A binder for this site must recognize a surface made largely of methionines, whose flexible, oily side chains offer little to hydrogen-bond with, bordered by a few polar groups. The target is an SCP-2 family sterol carrier protein from Oceanospirillaceae, and the binder is a 64-residue helical minibinder. Nothing here is measured in a lab: the structures are predicted, and each outcome is judged from the modelled interface.

Target: MLRGLLKLNAKRYQLKNKKEVLEMSELQSIFTQMEQRFNPSAAEGTDAIFQYEISDAGHWVVTVQDSQCTIAEGDSDEATVTLRMDSATLEDVMSGETDGMQAFMSGQIQADGDIMLATKLAVLFPIA

Starting binder: SAKERELAEIEGTLDYLIGELLKAIERYENAPEDSEEQKEIEGVIERTLKFIKAFSDEYPKVAQ

A model of the two together, with the target as the first chain:
Amino acid sequence: MLRGLLKLNAKRYQLKNKKEVLEMSELQSIFTQMEQRFNPSAAEGTDAIFQYEISDAGHWVVTVQDSQCTIAEGDSDEATVTLRMDSATLEDVMSGETDGMQAFMSGQIQADGDIMLATKLAVLFPIA
Amino acid sequence: SAKERELAEIEGTLDYLIGELLKAIERYENAPEDSEEQKEIEGVIERTLKFIKAFSDEYPKVAQ
């Protein structure tokens, strides 16, 4: 009886842990694909630091400077705009299932800072 | 020209946002008075107006 309960709890812990690993892998893949889609021509004259705060996963920083893009996990004290959303919203916007502007208007994305810079994300990182 | 294309994009975005605003106003009027639904739609209207203002302010800067 006790051994069966311990085995069930360990299995539930393993399943939870696997889901968390898959979610982190998906976010890394999303930001990697975003970096690969970067359009340097659209970045001319635009320097920006986009802080992503993904409430159920993690924080990411997308830096656009001198028509180049870098993406890293973490936070920046110099963020020009901060975007807050859950991972499902991030996936929907990055896949094109949900329009980013619609997500902001509906409240799925909260934005602090320069919201005009946030609207440039669609031209900086077009959906393929 | 690049300037003319940018201005056309701003105008197109404003047309879209105004359409979304009108839809939100209609949803507000059809929701029960003083409901949680009305409060949520007020947020939609406010955020949509924020975008409309941002693009309206951008237009003359590009046109210069």
């Amino acid at each position: 009886m006790l051994r069966g309960l311990l085995k069930l709890n360990a299995k539930r812990y393993q399943l939870k842990n696997k889901k968390e690993v898959l979610e982190m892998s998906e976010l890394q893949s999303i930001f990697t694909q975003m970096e690969q889609r970067f359009n340097p021509s659209a970045a001319e004259g635009t320097d920006a630091i986009f802080q992503y705060e993904i409430s159920d996963a993690g924080h990411w920083v997308v830096t656009v400077q001198d028509s180049q893009c870098t993406i890293a996990e973490g936070d920046s004290d110099e963020a020009t705009v901060t975007l807050r959303m859950d991972s499902a919203t991030l996936e929907d916007v990055m896949s094109g299932e949900t329009d980013g502007m619609q997500a902001f208007m509906s409240g799925q994305i909260q934005a602090d800072g320069d919201i005009m810079l946030a609207t440039k994300l669609a031209v900086l990182f077009p959906i393929a | 020209s690049a300037k003319e294309r940018e201005l056309a994009e701003i105008e197109g975005t404003l047309d879209y946002l105004i359409g979304e605003l009108l839809k939100a106003i209609e949803r507000y009027e059809n929701a029960p008075e003083d409901s949680e639904e009305q409060k949520e739609i007020e947020g939609v209207i406010e955020r949509t107006l924020k975008f409309i203002k941002a693009f309206s302010d951008e237009y003359p800067k590009v046109a210069q």

Substitutions always refer to the binder. The starting design is the first running best.

## Variant 1: position 58

Q: Is E58->D worth making in the binder?

A: Probably not; binding is predicted to fall sharply. E58, in helix 2, lies against the target's M116, and with aspartate the model cannot place the binder reliably. Aspartate keeps the charge but is a carbon shorter and less suited to helices, either of which could matter.

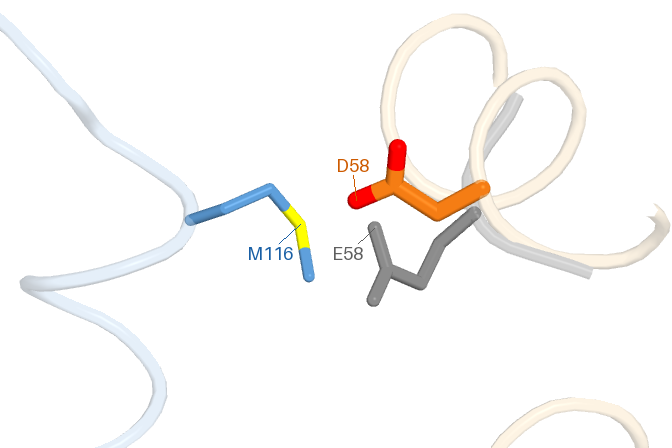
E58->D laid onto the earlier pose near target M116, with the old side chain gray, the new one orange and the target blue. In every panel, a dashed line is a polar contact in that particular model; some don't hold up in repeat predictions, and the text doesn't count them.

## Variant 2: positions 17, 47 and 54

Q: Would L17->F/R47->Q/A54->Q hurt the binder's grip on the target?

A: Yes, predicted binding weakens greatly. In helix 1, L17 touches target M101 and M105. In helix 2, R47 hydrogen-bonds to the backbone of target F104 and M105, while A54 meets target I115 and M116. Larger side chains at 17 and 54 might crowd the interface, but no dependable pose emerges to identify a culprit.

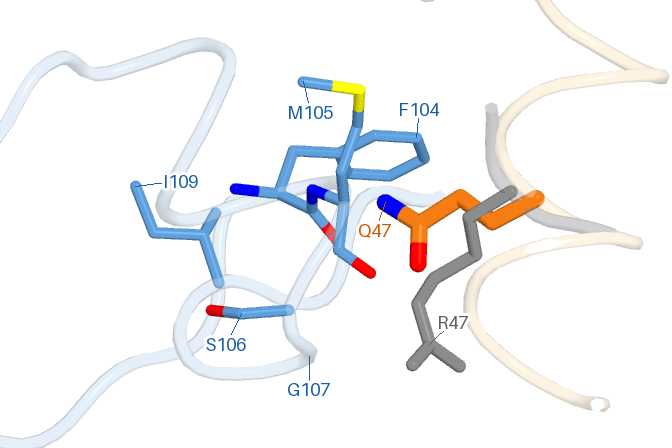
R47->Q laid onto the earlier pose, with target F104, M105 and G107.

## Variant 3: position 47

Q: After R47->Q alone, does the binder attach better than before?

A: No, it is predicted to attach less well. Glutamine keeps the backbone bond to target F104 and adds bonds to the I109 and A111 backbone, but gives up arginine's contacts with M105 and G107. Binder T13 and Y16 also lose their links to target M101 and Q102, respectively. The new bonds apparently do not repay these losses.

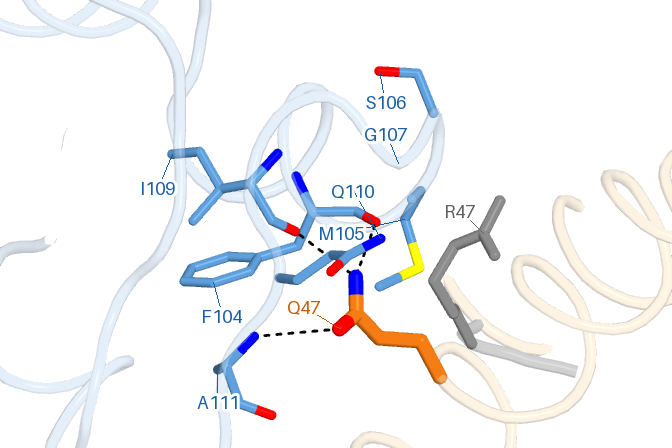
R47->Q with target F104, M105, G107, I109 and A111.

## Variant 4: position 44

Q: What about V44->F: is it worth it?

A: Probably, yes. A gain in binding is predicted. Valine, in helix 2, only grazes target M105 and S106, whereas phenylalanine rests against both. The longer reach into this nonpolar patch plausibly outweighs the loss of binder K50's contact with target I115. This variant becomes the running best.

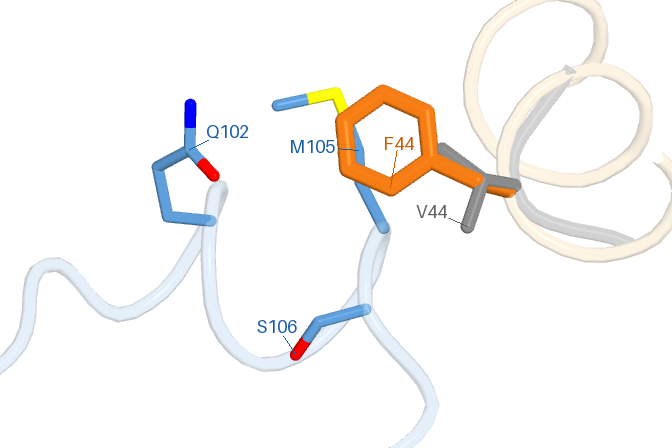
V44->F with target Q102, M105 and S106.

## Variant 5: positions 44, 47 and 54

Q: Would F44->L/R47->I/A54->E loosen the binder's hold?

A: Yes, a large loss is predicted, with no trustworthy pose. Leucine shrinks the side chain facing target M105, isoleucine cannot make arginine's hydrogen bonds, and glutamate brings charge beside nonpolar target I115 and M116. Their effects cannot be separated here.

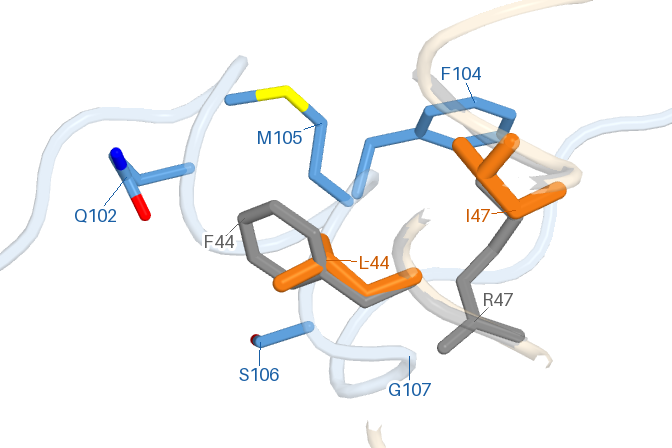
R47->I and F44->L laid onto the earlier pose, with target F104, M105, S106 and G107.

## Variant 6: position 55

Q: Does the binder attach better after F55->W?

A: No, weaker attachment is expected. F55, in helix 2, spans target M101, M116 and T119, and tryptophan keeps only the latter two. Binder T13 also loses M101, and binder R47 no longer leans on target F104. The larger ring seems to fit less well.

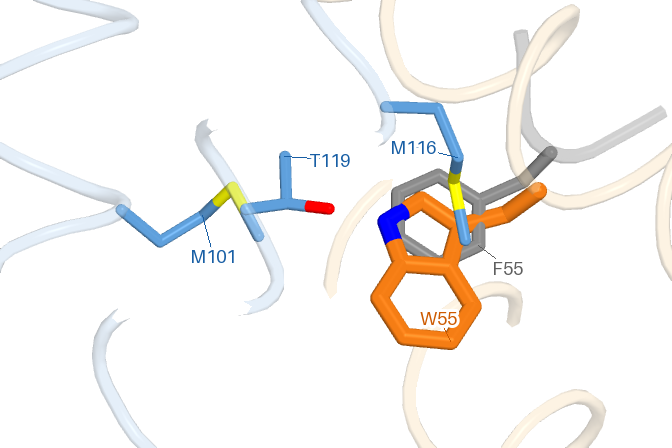
F55->W with target M101, M116 and T119.

## Variant 7: position 43

Q: Is G43->I a worthwhile substitution?

A: Probably not; predicted binding drops steeply. Glycine, in helix 2, merely brushes target M105, and the isoleucine variant has no reliable placement. The contacts do not explain so large an effect.

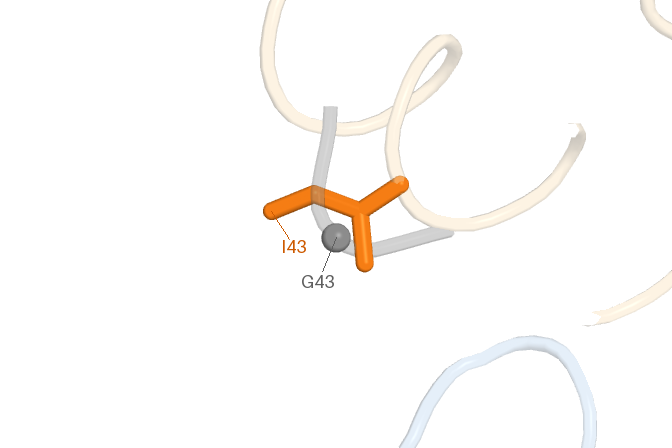
G43->I, with no target residue close enough to be drawn.

## Variant 8: position 47

Q: Would R47->N hurt the binder's grip?

A: No, binding is predicted to hold steady. Asparagine still touches target M105 and bonds to its backbone, though it gives up F104 and G107. Binder K50 regains target I115, while binder T13 loses target M101. A short, neutral hydrogen-bond donor apparently suffices here, but the running best keeps R47.

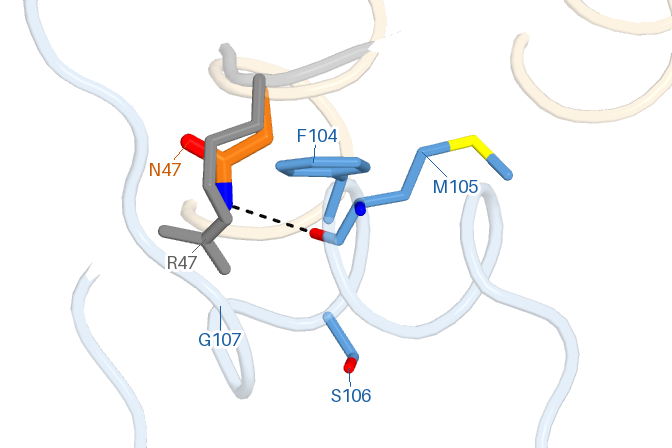
R47->N with target F104, M105 and G107.

## Variant 9: position 18

Q: After I18->T, does the binder attach better?

A: No, the prediction is about as before. Neither side chain at this helix 1 position makes a lasting contact with the target, which probably explains why added polarity matters little. I18 stays.

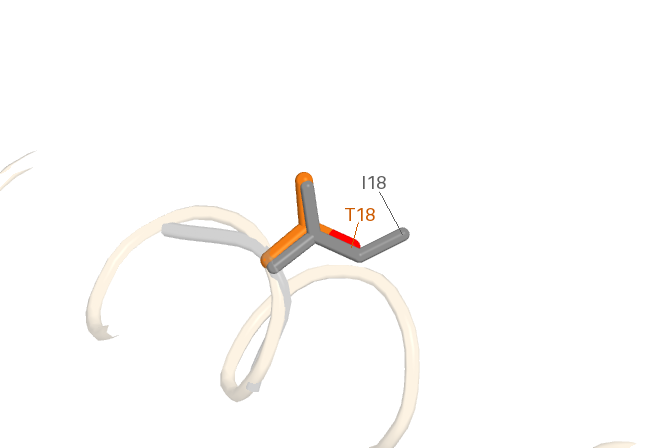
I18->T with the old binder laid onto the new pose and no target residue close enough to be drawn.

## Variant 10: positions 13, 17 and 44

Q: Would T13->S/L17->K/F44->L be worth making?

A: Probably not; a large fall in binding is predicted, and the pose becomes uncertain. Serine removes a methyl group from a helix 1 residue touching target M101. Lysine puts charge where L17 meets M101 and M105, and leucine replaces the ring beside M105. Burying a charge is a plausible cost, but it is not tested alone.

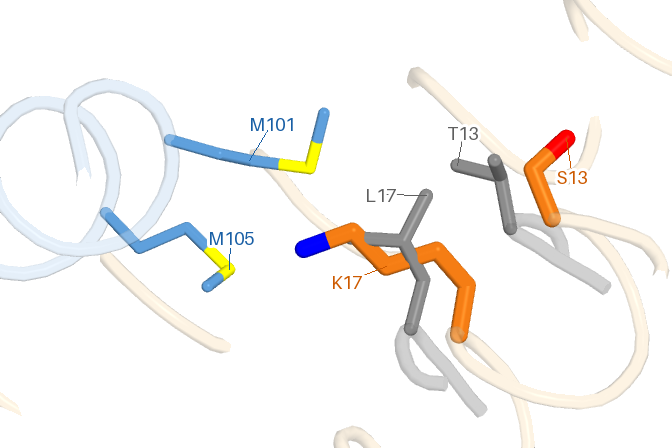
L17->K and T13->S laid onto the earlier pose, with target M101 and M105.

## Variant 11: positions 43, 47 and 51

Q: Would G43->I/R47->N/F51->L weaken the binder's grip?

A: No, it is predicted to improve it greatly. In helix 2, L51 keeps phenylalanine's contacts with target M101, F104 and M105 but releases I115 and T119. N47 bonds to the F104 backbone and lies against F104 and M105, while I43 only skims target M105, S106 and G107. Binder Y16 draws away from both methionines, and binder L17 from M101.

Separately, G43->I is predicted to be very harmful and R47->N neutral, and F51->L is never tried alone. Smaller side chains at 47 and 51 may let the helix settle differently, but credit belongs to the combination. All three substitutions join F44 in the running best.

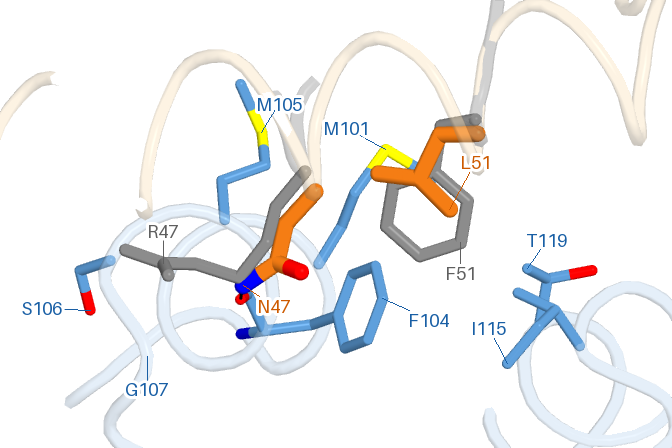
F51->L and R47->N with target M101, F104, M105, I115 and T119.

## Variant 12: positions 38, 44 and 47

Q: Does Q38->R/F44->V/N47->R make the binder attach better?

A: No, it is predicted to attach far less well. Position 38, in helix 2, stays clear of the target, and valine only grazes target M105 where phenylalanine sat against it. Arginine adds a backbone bond to target I109 and a contact with G107, and binder Y16 and L17 regain M105 and M101, respectively. More contacts evidently need not mean a better fit. Losing F44 may contribute, as variant 4 suggests.

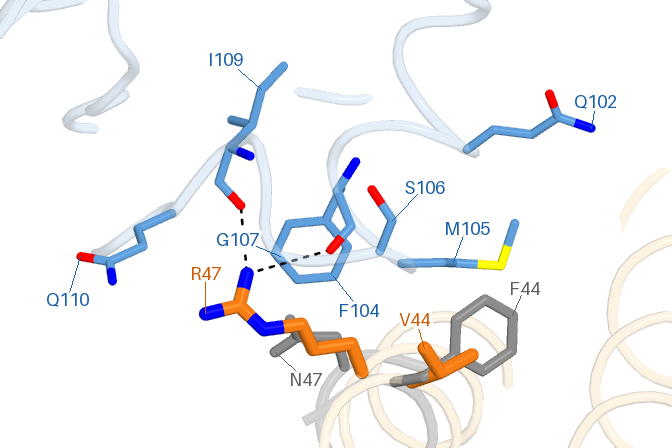
N47->R and F44->V with target F104, M105, S106, G107 and I109.

## Variant 13: position 55

Q: Is F55->T worth it for this binder?

A: Probably not; binding is predicted to fall. Threonine loses phenylalanine's hold on target M101, M116 and T119. New hydrogen bonds, from binder E20 to target Q102 and from binder N47 to the M105 backbone, do not appear to compensate. With tryptophan also disfavored, this spot seems suited to a phenyl-sized group.

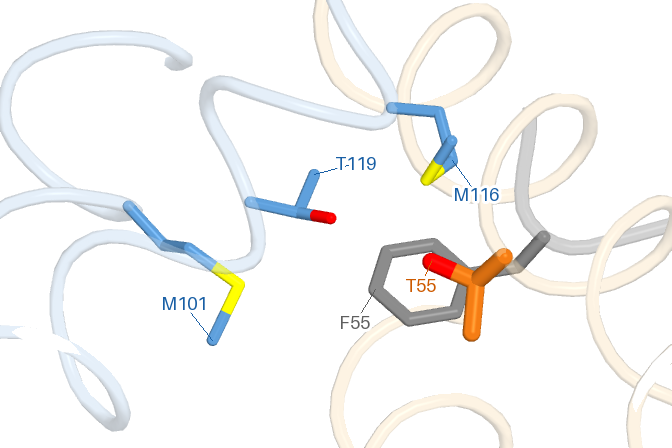
F55->T with target M101, M116 and T119.

## Variant 14: position 47

Q: Would N47->P hurt the binder's hold on the target?

A: Yes, modelled binding weakens sharply. Proline still touches target F104 and M105 but cannot donate asparagine's bond to the F104 backbone. It may also distort helix 2, so the missing bond need not be the whole cause.

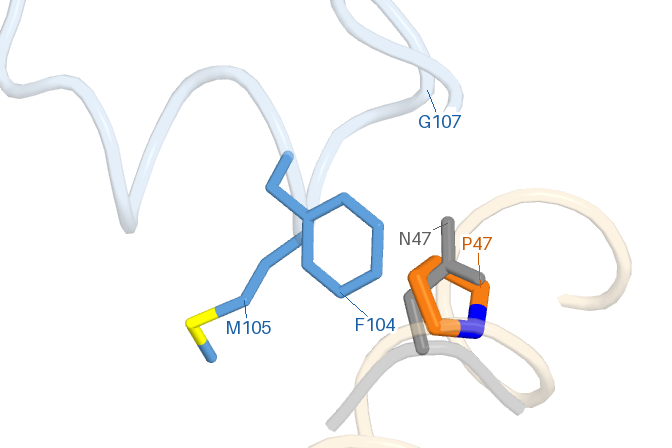
N47->P with target F104, M105 and G107.

## Variant 15: positions 43, 47 and 58

Q: After I43->E/N47->F/E58->G, does the binder attach better than before?

A: No, far poorer attachment is predicted, and no convincing pose is found. Glutamate adds charge at the interface's edge, phenylalanine removes the donor to the target's F104 backbone, and glycine deletes the side chain touching target M116. Any of these could contribute.

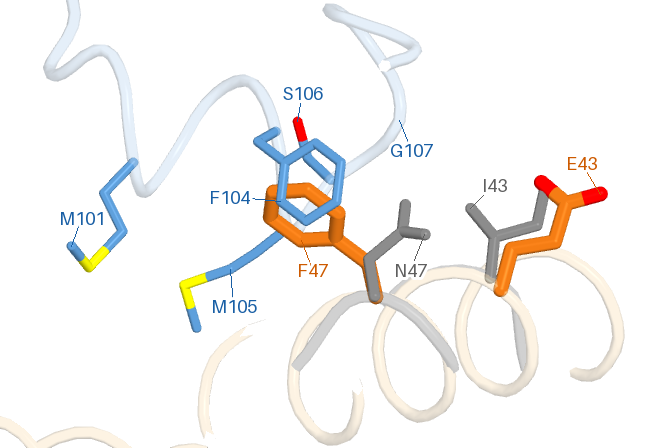
N47->F and I43->E laid onto the earlier pose, with target F104, M105, S106 and G107.

## Variant 16: position 44

Q: Is F44->L worth making on its own?

A: Not for binding; little change is expected. Leucine rests on target M105 as phenylalanine does, suggesting that nonpolar reach matters more than aromaticity. This also casts doubt on F44->L as the cause in variants 5 and 10, although their background differs. F44 stays.

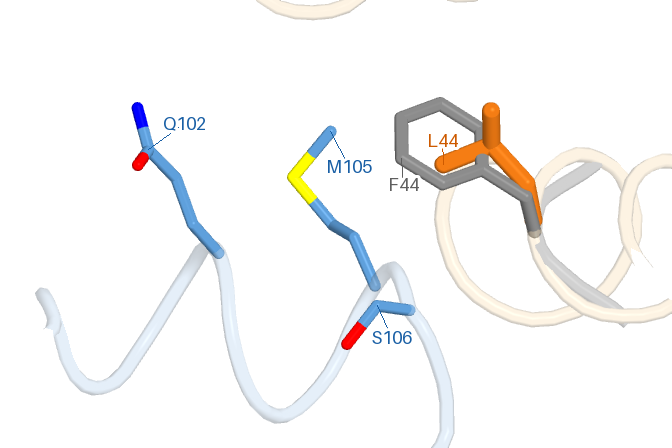
F44->L with target Q102, M105 and S106.

## What the target wants

The overall best is variant 11, carrying G43->I/V44->F/R47->N/F51->L. Its interface is modelled confidently, and it is predicted to bind far better than the starting design.

Final binder: SAKERELAEIEGTLDYLIGELLKAIERYENAPEDSEEQKEIEIFIENTLKLIKAFSDEYPKVAQ

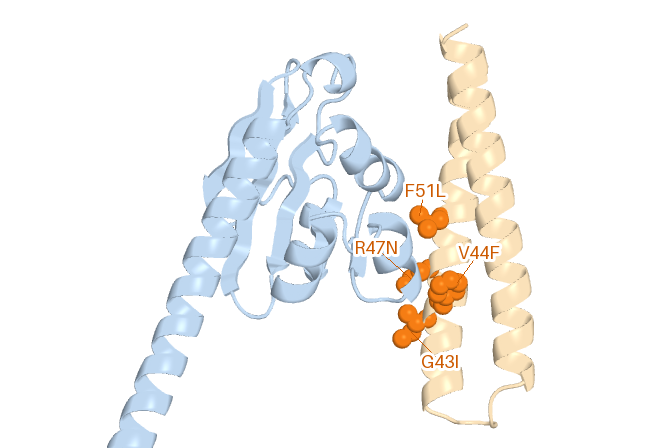
The final complex, with the target pale blue, the binder pale orange and side chains that differ from the start as orange spheres.

The predictions favor nonpolar coverage of the target's methionines. Binder L17, E20, F44, N47, T48 and L51 surround M105; T13, L51 and F55 cover M101; and A54, F55 and E58 meet M116. Hydrogen bonds run from binder Y16 to target Q102 and from binder N47 to the F104 backbone.

Position 44 does well with phenylalanine or leucine, and position 55 prefers phenylalanine to tryptophan or threonine. Position 47 appears to need a hydrogen-bond donor of suitable shape, with asparagine favored alongside I43 and L51, and those three are best kept together. The predictions argue against valine at 44, glutamine or proline at 47, aspartate at 58, and isoleucine at 43 without its partners. Bulky or charged replacements at 17 and 54 are also suspect, though tested only in combinations.